# Antibody variants against a Maricaulis STAS/SEC14 domain-containing protein

Target sequence: MPVILEAGSPASLLLVRFSGTLAPDGAAEDLARISEESAGYSALLADWREAEIALSTIEFMSLTDDWFRMPAARLKAAHIFHAERHKDQAMLFQTKGFLVGGQFRVFSEYGEARSWLDAWTGPRA

Starting Fv, with heavy (HC) and light (LC) chains each numbered sequentially: VH: EVQLVESGAEVKKPGSSVKVSCKASGGTIKYYVITWVRQAPGQGLEWVGGFAPIFDEANYAQKFQGRVTITADESTSTAYMELTSLTSEDTAVYYCARIVLLLFPKIAPWGQGTLVTVSS VL: DIQLTQSPSSLSASVGDRVTITCQASQDINDKLNWYQQKPGKAPNLLIYDADKLQTGVPSRFRGSGSGTDFTFTISSLQPEDIATYYCQQDFSRPPTFGQGTRLEIK

Folding the sequences together gives this model.
């Protein structure tokens, strides 16, 4: 699955863009690679809107379990899902994060996600 | 419109257990987190724990870890909270609530509350 | 856990007065701050979510504002039916936590 990783502005932000099919074979490895690459960043913005999520409900639940055990899940994070195509996935992802206490939020609009993340990522004096 | 209806008031002895129920009418509990929040007489609100039926997984406030179990029966749209080893400090109204998974998670709707009285 | 501190703990005001209640978080919680009204013998009722968004069916005299650590709840013109205890609540991180409450009485 093509996953585009780049430093954002500020450089402590990791930008992740999914562009392709998230399939049962390799989905966990894709997320593990993102988590490995997240070392040295303080925040994450993951844009799923262009992804085709070709996972059953049970497969996606298992993937979210795997994600929330990874180091990247400790980052302050915004995840952007397509409002209509990914409604169920966004709900499942948010539910799991609430249960385990992840420092994240789910959005359907880039501007809202970015504004929220920018307000959050600064250290408090 | 979803309504949450809780079981009736309970009077318990110290050291015993209580199991309260929370039934959703007009909706489902399958895709939501069902939580309990309690309020001791004259006091504020305190989160007890939550359960997500779809994940068959719970998380509890550390204060209650080991004493509380939250479960659900999806076929009856009913959640249950069991609290064990009761003391007089557990006397409170116990509210169930459903986490609304909109843009931001928030606690709504709420049940009417179950008074649990623990008297020595 | 994130502590929320409300001020004042109680207040008394006249019908028509502007009422202001504040809530201070022990850390930055962005806009993930909600406001509840609890009338005696009733469950809490959500009024404001995400710092400044009015829940459907809530009168427009209720307003919220703020972000980060400092939040304000305002009733623009106090009505007799607004006798209640008001709570702020954060859902930024688990566990969700509540302020200690502000009891509002009508003079």
């Amino acid at each position: 699955m093509p996953v585009i990783l780049e430093a954002g502005s500020p450089a402590s932000l990791l930008l992740v863009r999914f562009s392709g099919t998230l399939a049962p074979d390799g989905a966990a490895e894709d997320l593990a690679r993102i988590s490995e690459e997240s070392a040295g960043y303080s925040a994450l913005l993951a844009d799923w809107r262009e992804a085709e999520i070709a996972l059953s409900t049970i497969e996606f639940m298992s993937l979210t379990d795997d994600w929330f055990r990874m180091p990247a899940a400790r980052l302050k994070a915004a995840h952007i899902f397509h409002a209509e195509r990914h409604k169920d996935q966004a709900m499942l992802f948010q539910t799991k994060g609430f249960l385990v206490g992840g420092q994240f939020r789910v959005f359907s609009e880039y501007g809202e996600a970015r504004s929220w993340l920018d307000a959050w990522t600064g250290p408090r004096a | 419109e979803v309504q949450l209806v809780e079981s009736g008031a309970e009077v318990k002895k110290p050291g015993s257990s209580v199991k309260v129920s929370c039934k959703a009418s007009g909706g489902t509990i399958k895709y939501y987190v069902i939580t309990w929040v309690r309020q001791a007489p004259g006091q504020g609100l305190e989160w007890v724990g939550g359960f997500a039926p779809i994940f068959d997984e719970a998380n509890y406030a550390q204060k209650f870890q080991g004493r509380v179990t939250i479960t659900a029966d999806e076929s009856t749209s009913t959640a249950y909270m069991e609290l064990t080893s009761l003391t007089s400090e557990d006397t409170a109204v116990y509210y169930c609530a459903r986490i609304v998974l909109l843009l931001f998670p928030k606690i709504a709707p709420w049940g009417q509350g179950t008074l649990v009285t623990v008297s020595s | 856990d994130i502590q929320l501190t409300q001020s004042p703990s109680s207040l008394s005001a006249s019908v028509g007065d502007r009422v202001t209640i504040t809530c201070q978080a022990s850390q930055d919680i962005n806009d993930k701050l909600n406001w509840y009204q609890q009338k005696p013998g009733k469950a809490p009722n959500l009024l404001i979510y995400d710092a400044d968004k009015l829940q459907t069916g809530v009168p427009s005299r209720f307003r919220g504002s703020g972000s980060g650590t400092d939040f304000t709840f305002t009733i623009s013109s106090l009505q007799p039916e607004d006798i209640a205890t008001y709570y702020c609540q954060q859902d930024f991180s688990r566990p969700p936590t509540f302020g200690q409450g502000t009891r509002l009485e009508i003079k």

All structures and effects on binding described here are computational estimates, not measurements.

## 1. HC Ile54Phe

HC Ile54, in CDR-H2, rests against the target's helical Met61 and Leu92. When Phe is introduced into the starting design, our first baseline, predicted binding declines sharply. The complex can no longer be modelled reliably, so a ring too bulky for this spot is only a guess. Ile stays.

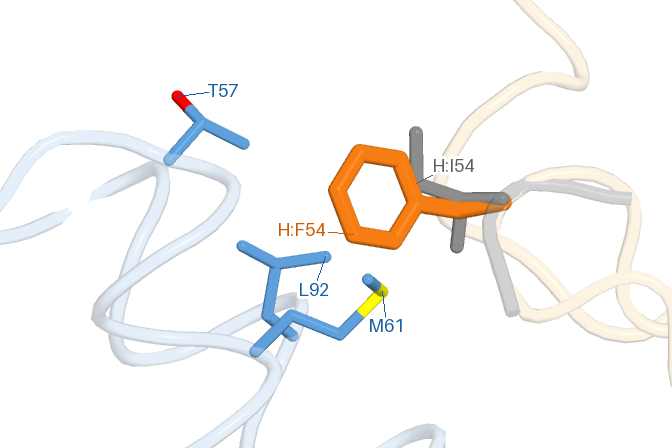
HC Ile54Phe beside target Thr57, Met61 and Leu92, with the old side chain gray, the new one orange and target residues blue. The close-ups each come from a single predicted structure, whose polar contacts are dashed; the text follows the consensus of the predictions, so the two can differ.

## 2. LC Arg94Lys

LC Arg94, in CDR-L3, hydrogen-bonds to the backbone of target Phe98 and lies against Phe98 and Gly101. The variant is predicted to lower affinity. Lys keeps the charge but touches only target Val100, suggesting that this helix end needs the reach and hydrogen-bonding geometry of the guanidinium group. Arg stays.

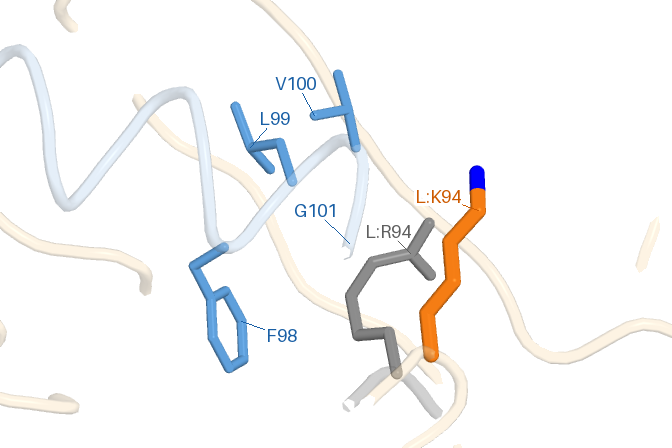
LC Arg94Lys with target Phe98, Leu99, Val100 and Gly101.

## 3. LC Pro96Leu

LC Pro96, in CDR-L3, has no persistent contact with the target. The replacement boosts predicted affinity and enters the baseline. Leu makes no lasting contact either. Target Leu99 trades HC Ala52 for HC Val33, and LC Phe92 leaves target Trp120. The benefit may come from loop repacking, but the contacts do not explain it.

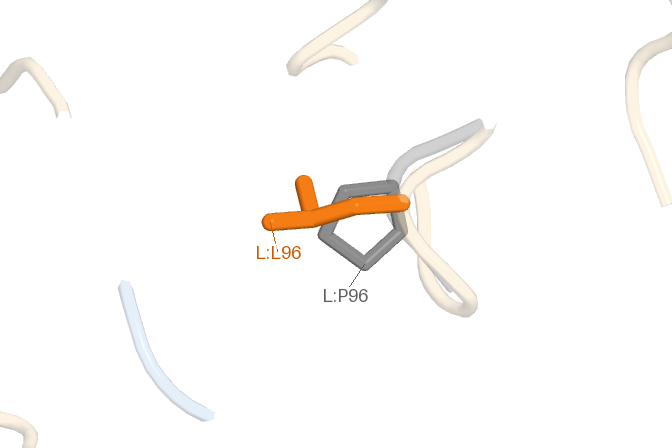
LC Pro96Leu, with the old binder superimposed on the new pose and no target residue near enough to draw.

## 4. LC Asn30Ser

LC Asn30, in CDR-L1, now leans on target Trp120. Assuming the binder acquires Ser, the complex is expected to be about as stable as before. Ser keeps the contact and adds a hydrogen bond to Trp120, so either small polar residue seems adequate. The baseline keeps Asn.

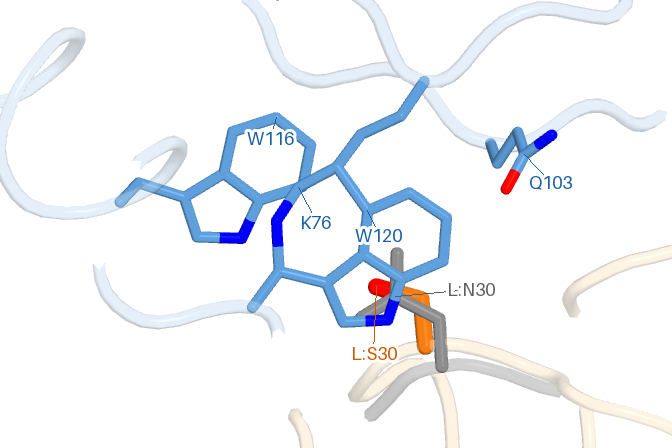
LC Asn30Ser near target Gln103, Trp116 and Trp120.

## 5. HC Leu101Ile/Leu102Tyr

Both CDR-H3 leucines hydrogen-bond through their backbones to target Gln94, and HC Leu101 also touches target Thr95. In silico, the pair looks like a wash and is not kept. HC Ile101 trades its predecessor's contacts for packing against Gln94, while HC Tyr102 preserves the backbone bond, with no evident use for its ring.

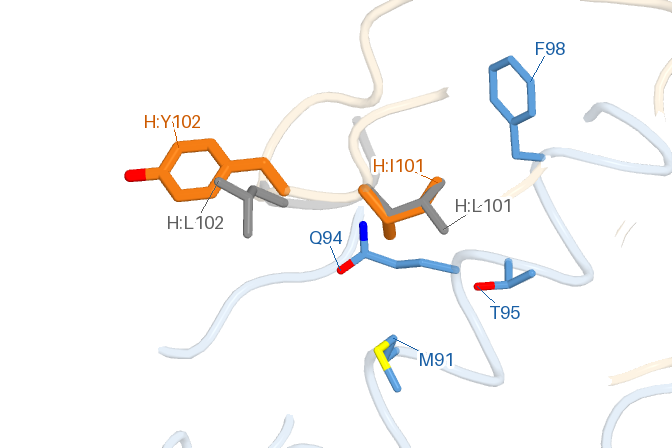
HC Leu101Ile/Leu102Tyr with target Met91, Gln94, Thr95 and Phe98.

## 6. LC Asp91Phe

LC Asp91, in CDR-L3, only grazes target Phe98 and Gly102. With Phe here, predicted affinity falls below the baseline. The ring finds no stable partner and the binder shifts, gaining some hydrophobic contacts but losing others, along with HC Tyr31's backbone hydrogen bond to target Thr95. There may be too little room for a ring. Asp stays.

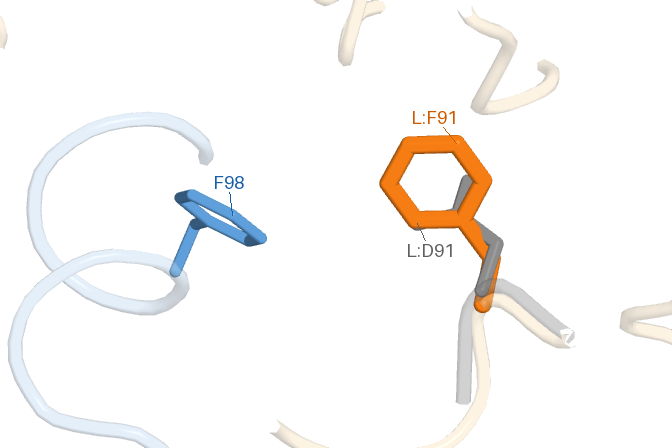
LC Asp91Phe near target Phe98, with the old binder superimposed on the new pose.

## 7. HC Glu57Gly

HC Glu57, in CDR-H2, forms a salt bridge with target Lys96 and touches target Leu99, but sits near the like-charged target Asp65. When Gly is introduced, modelled binding declines. Gly merely brushes Leu99, so the bridge and packing probably outweigh any repulsion. Glu stays.

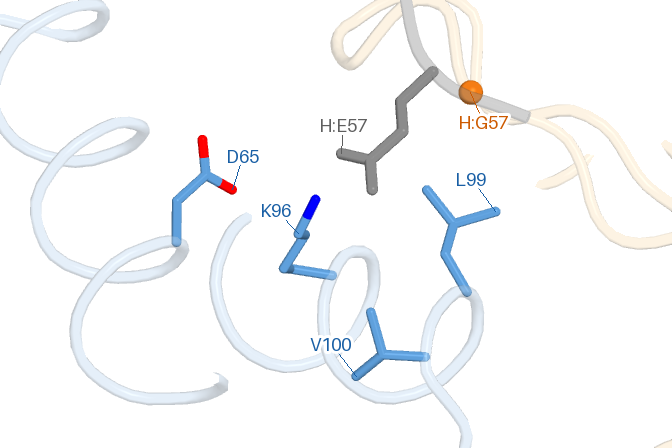
HC Glu57Gly with target Asp65, Lys96 and Leu99.

## 8. HC Gly50Tyr / LC Phe92Asn

HC Gly50, in CDR-H2, skims target Leu99. LC Phe92, in CDR-L3, lies against target Gln103 and shares a main-chain hydrogen bond with target Gly102. The variant is predicted to preserve affinity and is set aside. HC Tyr50 contacts target Phe98 and Leu99, taking over HC Asn59's hydrogen bond to the Leu99 backbone. LC Asn92 keeps the Gly102 bond but loses Gln103. Gains and losses may cancel, though neither replacement is tested alone.

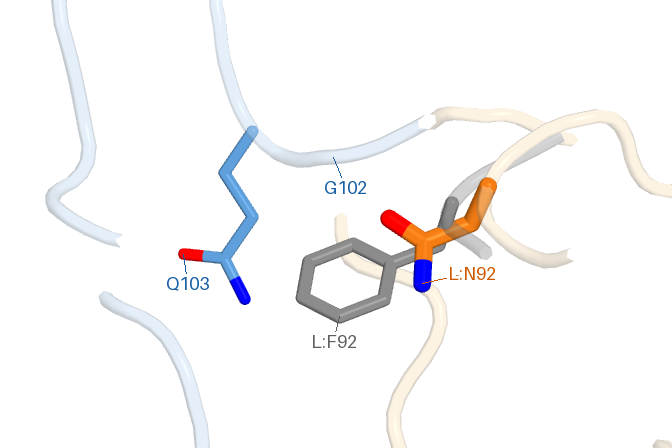
LC Phe92Asn with target Gly102 and Gln103.

## 9. HC Phe55Leu / LC Asp28Tyr

HC Phe55, in CDR-H2, spans target Met61, Leu92, Thr95 and Lys96, while LC Asp28, in CDR-L1, has no regular partner. Together the replacements compromise predicted affinity and are dropped. LC Tyr28 gains packing and a hydrogen bond with target Trp120, but HC Leu55 loses Leu92 and HC Ile54 loses Met61. The lost CDR-H2 packing is a plausible cause, although the pair cannot establish that.

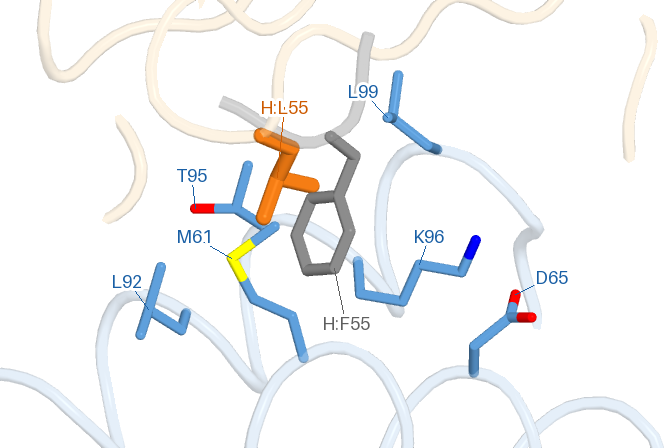
HC Phe55Leu with target Met61, Leu92, Thr95 and Lys96.

## 10. HC Phe55Met

Here the same ring, lying across the target's helices, is replaced alone. With Met, the complex is expected to be less stable. As with Leu, contact with target Leu92 disappears and HC Ile54 leaves target Met61. This patch seems to need the breadth of a ring as well as hydrophobicity. Phe stays.

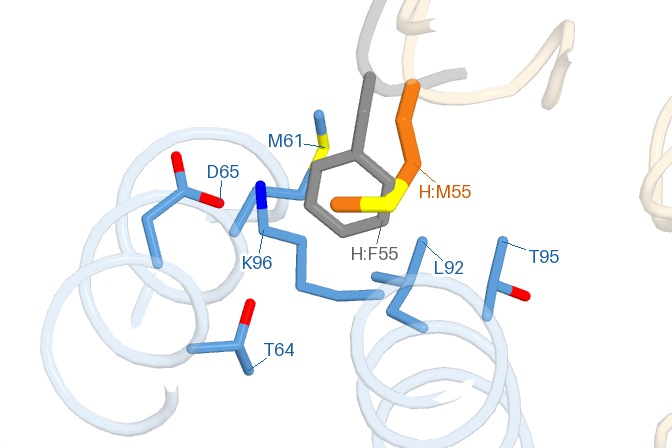
HC Phe55Met with target Met61, Leu92, Thr95 and Lys96.

## 11. LC Lys32Tyr

LC Lys32, in CDR-L1, hydrogen-bonds to the backbones of target Gly102 and Phe104, close to the positive target Arg105. Computationally, Tyr comes out about even and is not adopted. It lies against target Gln103 and Arg105 and hydrogen-bonds to Arg105 and the Phe104 backbone. Relief of the repulsion may be offset by the lost Gly102 bond.

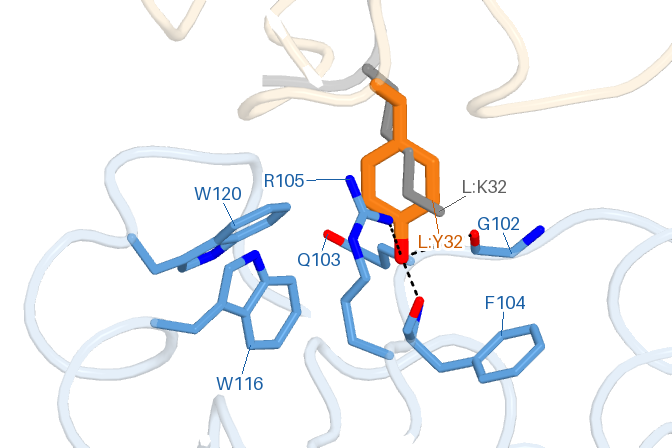
LC Lys32Tyr with target Gly102, Gln103, Phe104 and Arg105.

## 12. HC Phe104Ala

HC Phe104, in CDR-H3, does not consistently reach the target. With Ala, predicted affinity roughly matches the baseline. Ala makes no lasting contact either, though HC Leu101 picks up target Phe98. The ring appears dispensable in this pose, but Ala offers no advantage and is not kept.

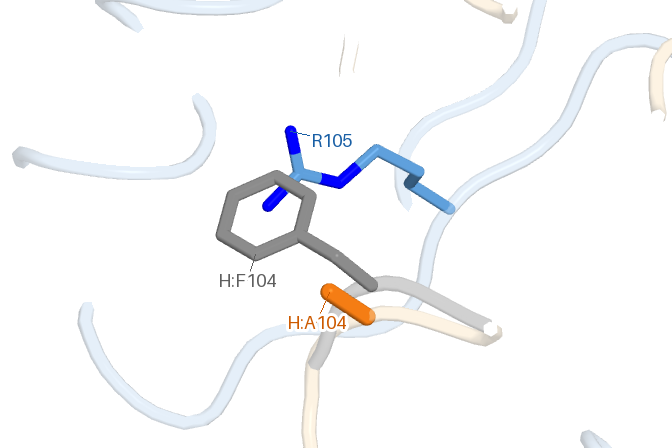
HC Phe104Ala near target Arg105.

## 13. HC Phe104Leu

When Leu replaces the same unengaged ring, predicted binding holds steady. Leu also stays clear of the target, and HC Leu101 loses target Thr95. Side-chain size seems to matter little here, and Phe remains.

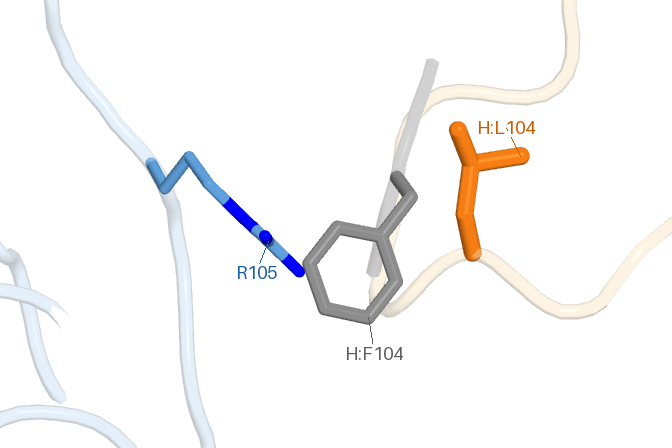
HC Phe104Leu near target Arg105.

## 14. LC Lys32Phe

We return to LC Lys32, with its bonds to the target backbone and its charge beside target Arg105. This variant is predicted to enhance affinity and becomes the baseline. Phe contacts target Gln103, Arg105, Trp116 and Trp120, and LC Asp50 now meets Arg105. Tyr also removed the charge, so the difference probably lies in Phe settling against the tryptophans, whereas Tyr's hydroxyl may hold its ring toward the strand.

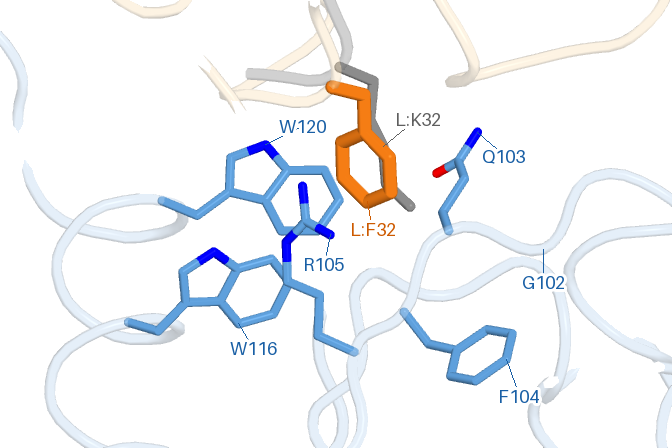
LC Lys32Phe with target Gln103, Arg105, Trp116 and Trp120.

## 15. HC Ile29Phe/Pro105Glu

Neither HC Ile29, in CDR-H1, nor HC Pro105, in CDR-H3, has a lasting target contact. The pair boosts predicted affinity and is carried forward. The new residues do not engage the target either. HC Tyr31 gains target Asp88 and Leu92 and LC Asn30 gains target Trp116, while Tyr31's backbone bond and some CDR-H2 packing are lost. The loops may be resettling, but neither replacement can be credited individually.

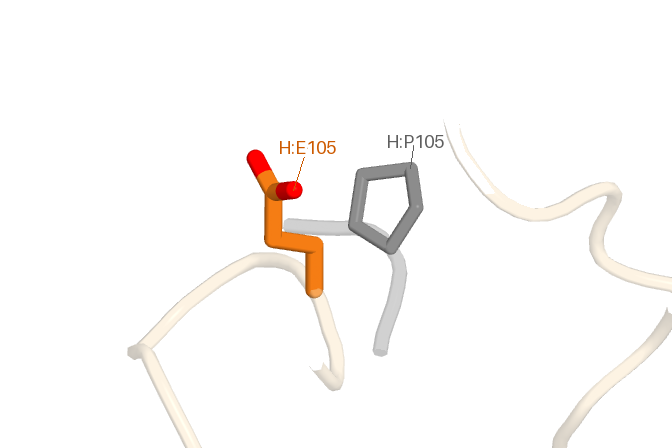
HC Pro105Glu, with no target residue near enough to draw.

## 16. HC Tyr31Glu

HC Tyr31, in CDR-H1, now covers target Asp88, Met91, Leu92 and Thr95. With Glu, the modelled complex is about as stable as before. Glu holds only Met91 and Leu92, but HC Phe29, Ile54 and Phe55 gain contacts along the same helix, perhaps compensating. Tyr stays.

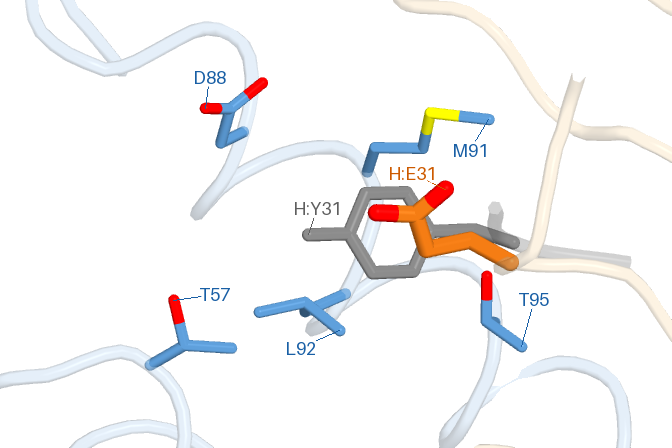
HC Tyr31Glu with target Asp88, Met91, Leu92 and Thr95.

## 17. HC Ile54Leu

In this baseline, HC Ile54 makes only glancing contact with target Met61. In silico, Leu makes no real difference and is not kept. It reaches target Met61 and Leu92, while HC Leu101 loses its packing against target Gln94. A similarly sized aliphatic residue seems to fit where Phe, in the starting design, apparently did not.

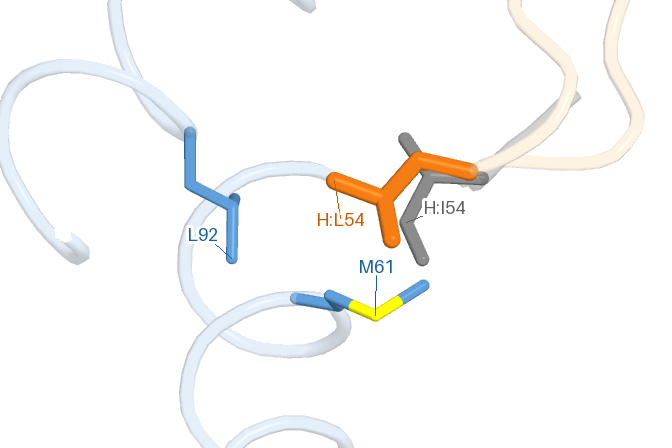
HC Ile54Leu with target Met61 and Leu92.

## The resulting design

The best design, variant 15, carries HC Ile29Phe/Pro105Glu and LC Lys32Phe/Pro96Leu. Its interface is confidently modelled, and it is predicted to bind far better than the start.

Final sequence: VH: EVQLVESGAEVKKPGSSVKVSCKASGGTFKYYVITWVRQAPGQGLEWVGGFAPIFDEANYAQKFQGRVTITADESTSTAYMELTSLTSEDTAVYYCARIVLLLFEKIAPWGQGTLVTVSS VL: DIQLTQSPSSLSASVGDRVTITCQASQDINDFLNWYQQKPGKAPNLLIYDADKLQTGVPSRFRGSGSGTDFTFTISSLQPEDIATYYCQQDFSRPLTFGQGTRLEIK

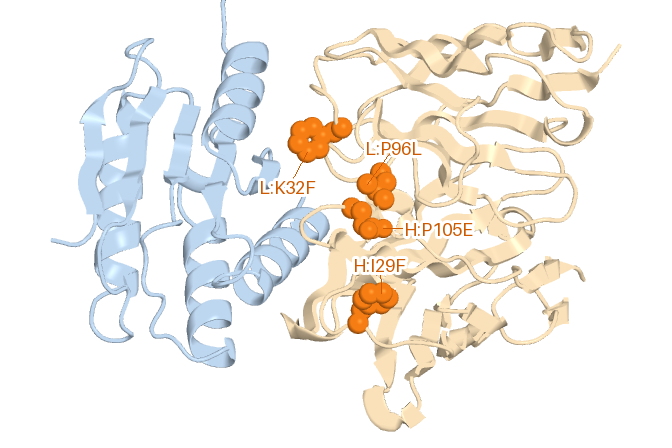
The final complex, with the target pale blue, the binder pale orange and side chains that differ from the start as orange spheres.

## What the target wants

On the target's helical face, the predictions favor Phe at HC 55 against Met61 and Leu92, an aliphatic residue at HC 54, and Glu at HC 57 opposite Lys96. HC Val33, Ile99 and Leu101 gather around target Phe98, while HC Asn59 and LC Arg94 hydrogen-bond to the backbone at that helix's end.

Around target Arg105 and Trp116, they favor Phe over Lys or Tyr at LC 32, with LC Asp31 and Asp50 supplying salt bridges to the arginine. Leu at LC 96 and the HC Phe29/Glu105 pair also appear to help, probably indirectly. HC 31, HC 104 and LC 30 tolerate the replacements tried.

The predictions argue against Phe at HC 54 or LC 91, removing the ring at HC 55 or the acid at HC 57, and treating Lys as equivalent to Arg at LC 94.